# Minibinder design against deoxyuridine 5'-triphosphate nucleotidohydrolase

Target sequence: MSEENLELKVEKLSADAILPTRGTEQSVGLDLYSNVEATIKPHDRTAIETGIAVAIPRGYYGRVASRSGLSLKFGLEVGAGVIDPDYRGPLVVILYNHSNIEYKVTKGSRIAQLICEKCALPAIVEVAAGSFKSEKDLQTERGTKGFGSTGV

Starting binder: DDDDDRAILEQILAVLEGDDDDEIPDAQLESIFEQLRKLIRRRRRGDDSRDDMRELRSILRRFRRNRRNGRPSSSTIRQLTRFLRRLLSQ

This is the structural model for those sequences.
């Protein structure tokens, strides 16, 4: 199945913003670049402007994900990170710093990655109370059992 | 306090002693030097603090002079690592 002509349209909101880049042809994530200098204090978080806006293709959402190197070496983690396909505002990366030292973000450095992930937008249908226990079409082997059956 | 300072020193050491092939951005190293400067000032122990500050400044000057392609020299990283291990032993 071909994803021919699938495009991520990107607008620079600042002339010196850097467009997202793919590390290799098979990389799932597109590198996101900081458009600002910032300091992320230990055990705190900071919002980092990328200087871009994106149009995520219909049928997908954008997931802003951590870079493994920054997570492992410096304890950085992306917070939130759901980009709706109709969102046209500035793309901002929230970075948590779980380490004991501050992290200095430089302008033009790679701070996160963007992944376009397929998703459905189902309509919400309310069912009557007890329906998941009483209606055959809605029953599953898991049923209404929660945390004990999944180990969480 | 002393537990917080030790945790900071140990984390800086872990960053520096990680994979030698990994790059530490210059801006992050400058920030590490500033954090170490503040730590030494908090530990105020007279002549020891002055000596420690003098050594840190010497390492910082060497770091700024000996950059190659935006990278610090391995000898500068080793010097900083040895300095940190000495501070942890006190």
């Amino acid at each position: 199945m071909s994803e021919e002509n699938l495009e991520l349209k990107v607008e620079k909101l600042s002339a010196d913003a850097i467009l997202p880049t793919r590390g290799t042809e098979q990389s799932v994530g597109l590198d996101l670049y900081s458009n600002v200098e910032a300091t992320i204090k230990p055990h705190d978080r900071t919002a980092i402007e990328t200087g871009i806006a994106v149009a995520i293709p219909r049928g997908y959402y954008g997931r802003v994900a951590s870079r493994s190197g920054l997570s492992l070496k410096f304890g950085l983690e992306v917070g939130a990170g759901v980009i709706d396909p109709d969102y046209r505002g500035p793309l901002v990366v929230i970075l948590y710093n779980h380490s004991n030292i501050e992290y200095k973000v430089t302008k033009g450095s790679r701070i996160a990655q963007l992944i376009c992930e397929k998703c459905a937008l189902p309509a919400i249908v309310e069912v009557a109370a007890g329906s998941f226990k009483s209606e055959k079409d809605l029953q599953t082997e898991r049923g209404t059992k929660g945390f004990g059956s999944t180990g969480v | 306090d002393d537990d917080d300072d030790r945790a900071i020193l140990e984390q800086i050491l872990a960053v520096l002693e990680g994979d030698d092939d990994d790059e530490i951005p210059d801006a992050q190293l400058e920030s590490i030097f500033e954090q170490l400067r503040k730590l030494i000032r908090r530990r105020r122990r007279g002549d020891d603090s002055r000596d420690d500050m003098r050594e840190l400044r010497s390492i910082l000057r060497r770091f700024r002079r000996n950059r190659r392609n935006g990278r610090p020299s391995s000898s500068t990283i080793r010097q900083l690592t040895r300095f940190l291990r000495r501070l942890l032993s006190q």

All structures here are computer models, and the effects on binding are predicted from them rather than measured.

## Candidate 1: I8L and Q28H

If the binder takes on I8L and Q28H, its engagement with the target will likely be impaired. Originally, I8 in helix 1 grazes target N100 and I101, while Q28 in helix 2 rests against target F74 and Y103 and hydrogen-bonds to the backbone of E102 and K104. The variant cannot be placed reliably on the target, so neither swap can be singled out.

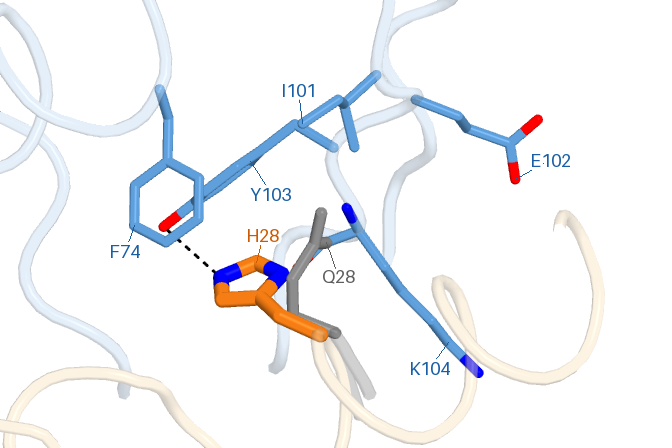
Q28H near target F74, E102, Y103 and K104, with the old side chain gray, the new one orange and target residues blue. In every panel, a dashed line is a polar contact in that particular model; some don't hold up in repeat predictions, and the text doesn't count them.

## Candidate 2: D22E

What D22E does, in the model, is boost binding. In a binder loop, D22 only brushes target K73. Glutamate forms a salt bridge with target R67, lies against G69, L70 and K73, and makes a backbone hydrogen bond to K73. Its extra methylene probably brings the negative charge within reach of the arginine. This becomes the running best.

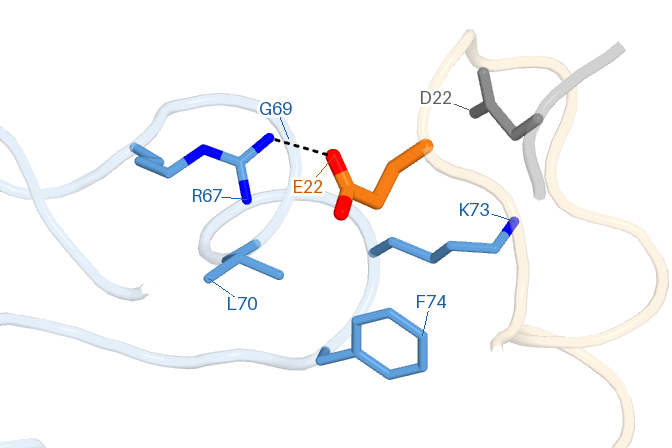
D22E with target R67, G69, L70 and K73.

## Candidate 3: D20E and E22R

Flag on D20E with E22R: possible large affinity loss. Binder loop residue D20 gives up its salt bridge with target K73, and R22 keeps only the backbone hydrogen bond to that lysine. Both ion pairs disappear, and a positive side chain probably suits this basic patch poorly. Both swaps are dropped.

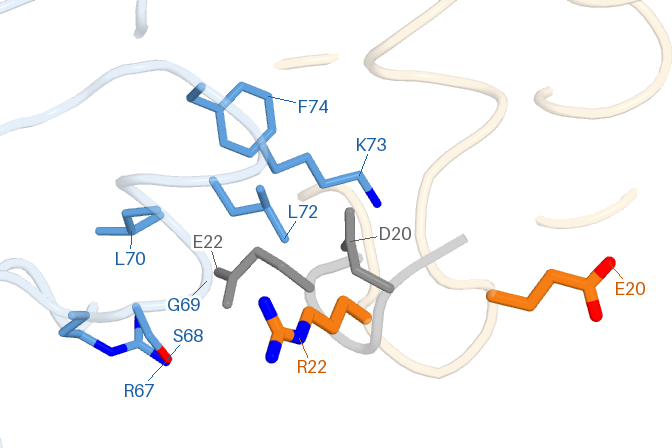
E22R and D20E near target R67 and K73.

## Candidate 4: E23D and Q28F

For binding to the target, E23D with Q28F is predicted to be harmful. Binder loop position 23 skims target F74 either way. F28 touches target F74, I101 and Y103, but its ring cannot replace glutamine's hydrogen bonds to the E102 and K104 backbone, a plausible reason for the decline. The running best stands.

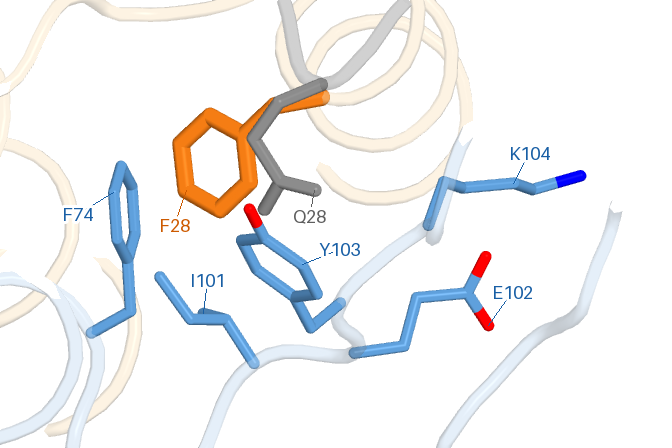
Q28F among target F74, I101, E102, Y103 and K104.

## Candidate 5: E22A

With E22A, the binder's engagement will likely weaken. Alanine holds no lasting contact, losing the salt bridge to target R67 and the fit against G69, L70 and K73. This lone swap supports the value of the glutamate, which stays.

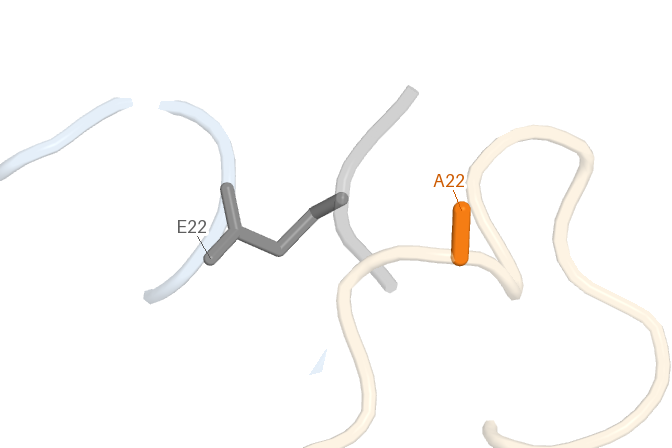
E22A with the old binder overlaid on the new pose, where no target residue is near enough to draw.

## Candidate 6: I8T and S89A

The expected effect of I8T with S89A is to boost binding. Where isoleucine made only glancing contact, T8 sits against target N100 and hydrogen-bonds to it, a natural pairing of hydroxyl and amide. Binder Q11 and Q35 also pick up bonds to the N100 backbone. Position 89, in helix 4, stays off the interface, making T8 the likelier contributor, though it is not tested alone. Both swaps join the running best.

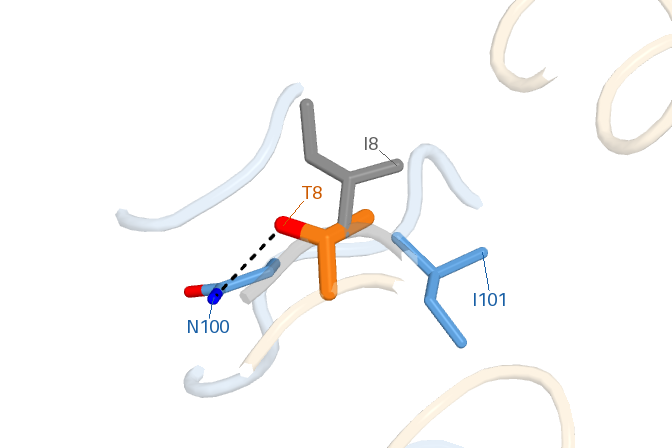
I8T beside target N100 and I101.

## Candidate 7: A7Y and A27N

Flag on A7Y with A27N: possible affinity loss. In helix 1, Y7 leans on target N100, which alanine only grazed, and binder D4 gains a hydrogen bond there. In helix 2, position 27 remains at the fringe of target K104 and T106, now also brushing E37. These contacts do not explain the decline, and neither swap is kept.

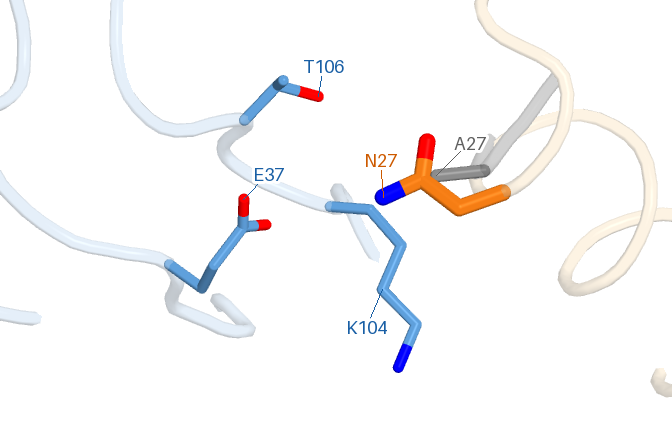
A27N near target E37, K104 and T106.

## Candidate 8: V15Y

For binding, V15Y is predicted to be very harmful. V15, in helix 1, nestles against target K73 and F74. Tyrosine keeps only F74, and binder Q28 loses its own contact with that ring. The site seems to suit a compact nonpolar side chain, so valine stays.

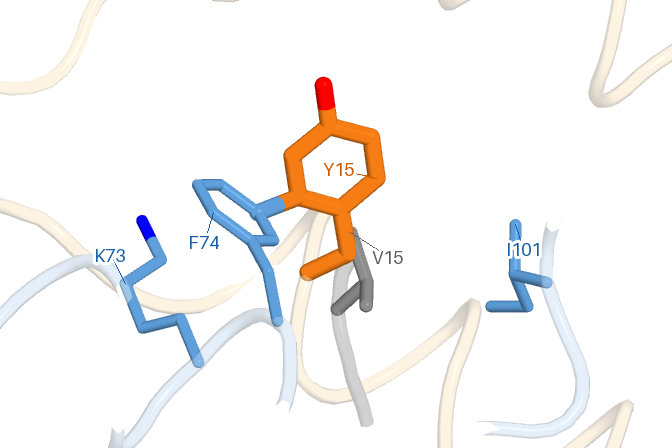
V15Y against target K73, F74 and I101.

## Candidate 9: Q11G and E22D

If the binder takes on Q11G and E22D, its engagement will likely be severely impaired. Q11, in helix 1, covers target S99, N100 and I101 and hydrogen-bonds to the N100 backbone. Glycine leaves only faint contact and tends to destabilize helices. The shorter D22 loses target R67, and binder T8 lets go of N100. Either swap could be costly, and both are discarded.

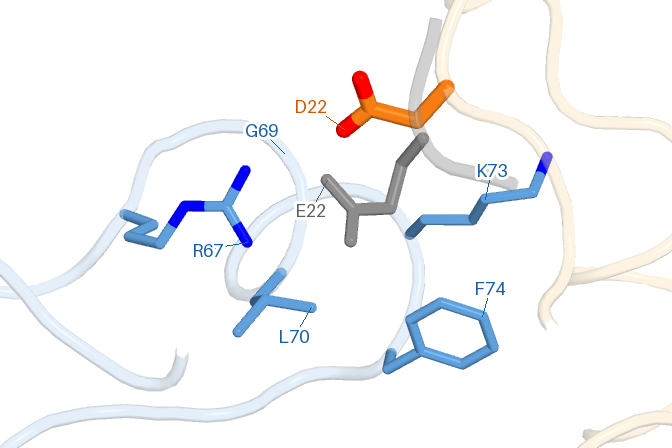
E22D near target R67, G69, L70 and K73.

## Candidate 10: D4Y and N66R

What D4Y and N66R do together is raise predicted affinity. Near the start of helix 1, Y4 settles against target N100, which aspartate hardly reached, perhaps because the ring offers a broader surface. Position 66, in helix 3, has no persistent target contact before or after. The credit stays with the pair, which enters the running best.

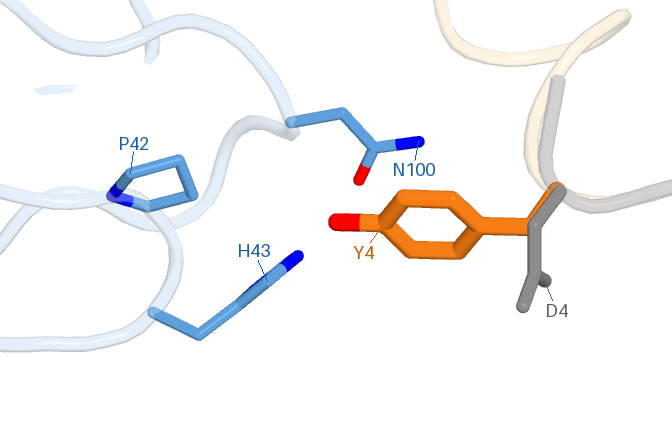
D4Y near target P42, H43 and N100.

## Candidate 11: A7D and S31V

Flag on A7D with S31V: possible affinity gain. Binder position 7 remains marginal to target N100. In helix 2, S31 hydrogen-bonds to target E102 and touches K104, whereas valine simply rests against E102. Binder V15 also regains a backbone hydrogen bond to target K73. The contacts give no clear reason for the gain, but the serine's bond appears dispensable. This is the new running best.

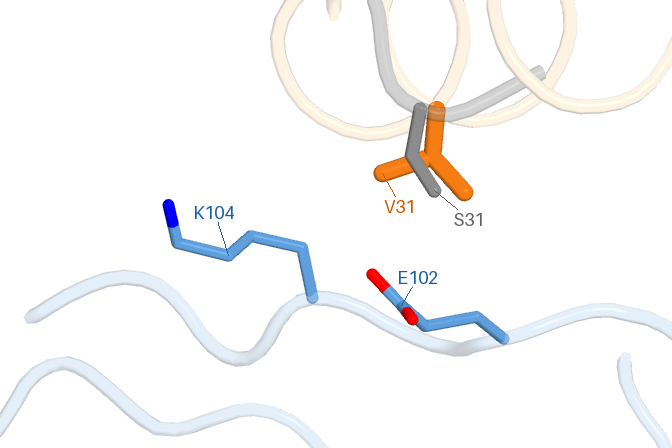
S31V beside target E102 and K104.

## Candidate 12: E22A and Q35R

For binding, E22A with Q35R is expected to be harmful. A22 touches only target K73, and the salt bridges from binder positions 22 and 20 both vanish. In helix 2, R35 keeps glutamine's hydrogen bond to the target N100 backbone but loses the E102 backbone and I101. Since E22A already fares worse alone, the arginine's share is uncertain. Neither swap carries forward.

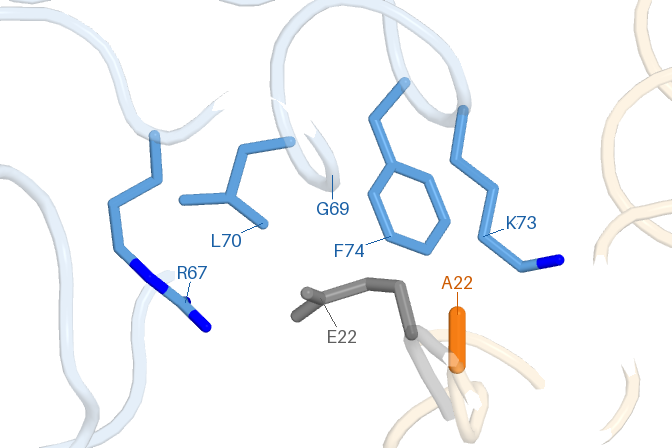
E22A near target R67, G69, L70 and K73.

## Candidate 13: D7E and T8V

If the binder takes on D7E and T8V, its engagement will likely suffer. Binder position 7 still only skirts target N100. Valine matches threonine's shape and stays against N100, but lacks the hydroxyl for a hydrogen bond, and binder Y4 loses its contact too. This fits a preference for threonine, without isolating it. The running best is unchanged.

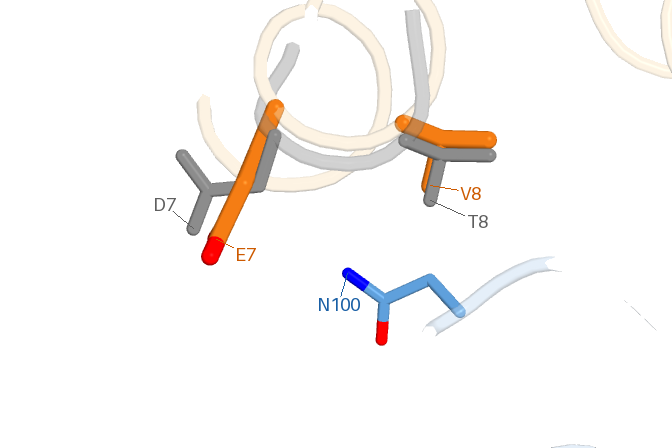
T8V and D7E around target N100.

## Candidate 14: V15E and Q35M

What V15E and Q35M do, by prediction, is sharply reduce binding. No dependable bound arrangement emerges, so any explanation is tentative. Glutamate puts a charge where valine met target K73 and the F74 ring, while methionine lacks the amide that Q35 offers the target's N100 and E102 backbone. Both swaps are dropped.

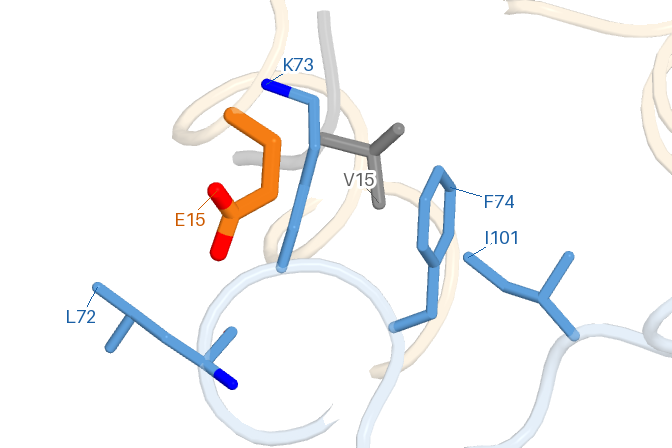
V15E overlaid on the earlier design's pose, near target L72, K73, F74 and I101.

## Candidate 15: L39I

Flag on L39I: possible no-op for affinity. Neither side chain at this helix 2 position stays in touch with the target, consistent with a conservative swap making little difference. The running best keeps leucine.

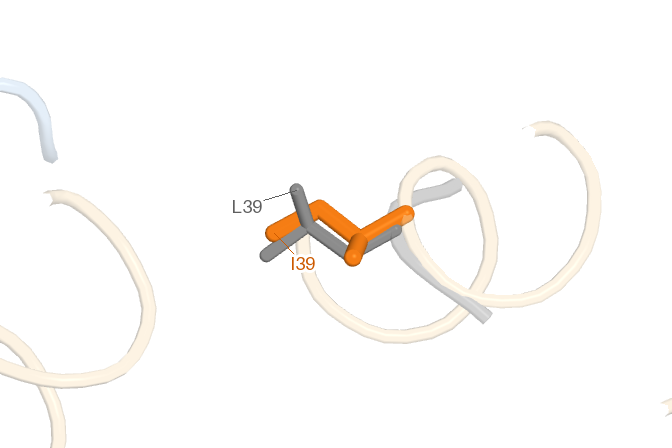
L39I, with no target residue near enough to draw.

## The overall best design

Candidate 11 is the overall best, carrying D4Y, A7D, I8T, D22E, S31V, N66R and S89A. Its modelled interface is confident, and it is predicted to bind far better than the starting design.

Final binder: DDDYDRDTLEQILAVLEGDDDEEIPDAQLEVIFEQLRKLIRRRRRGDDSRDDMRELRSILRRFRRRRRNGRPSSSTIRQLTRFLRRLLAQ

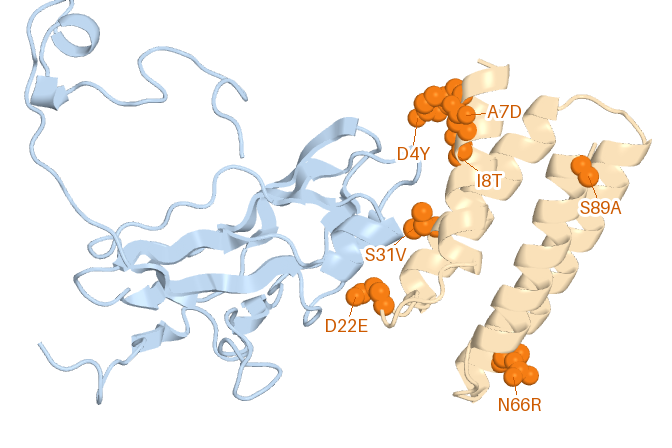
The final complex, with the target pale blue, the binder pale orange and changed side chains as orange spheres.

## What this target wants from a binder

At target R67 and K73, the predictions favor an acidic binder loop: a glutamate long enough to reach R67 from position 22, with D20 pairing with K73. Beside target K73 and F74 they favor compact nonpolar contact from binder V15, accompanied by I24.

Along target S99 to K104, the favored designs offer hydrogen-bonding side chains. Binder Q11, Q28 and Q35 bond to the target backbone, and T8 bonds to N100. Binder Y4, I12 and V31 add contact with N100, I101 and E102, respectively. Support for these residues comes from paired swaps or modelled contacts alone.

The predictions argue against shortening or reversing the charge of binder E22, and against bulk at position 15. More tentatively, they disfavor a charge at 15, loss of the hydroxyl at 8, and replacement of the three glutamines.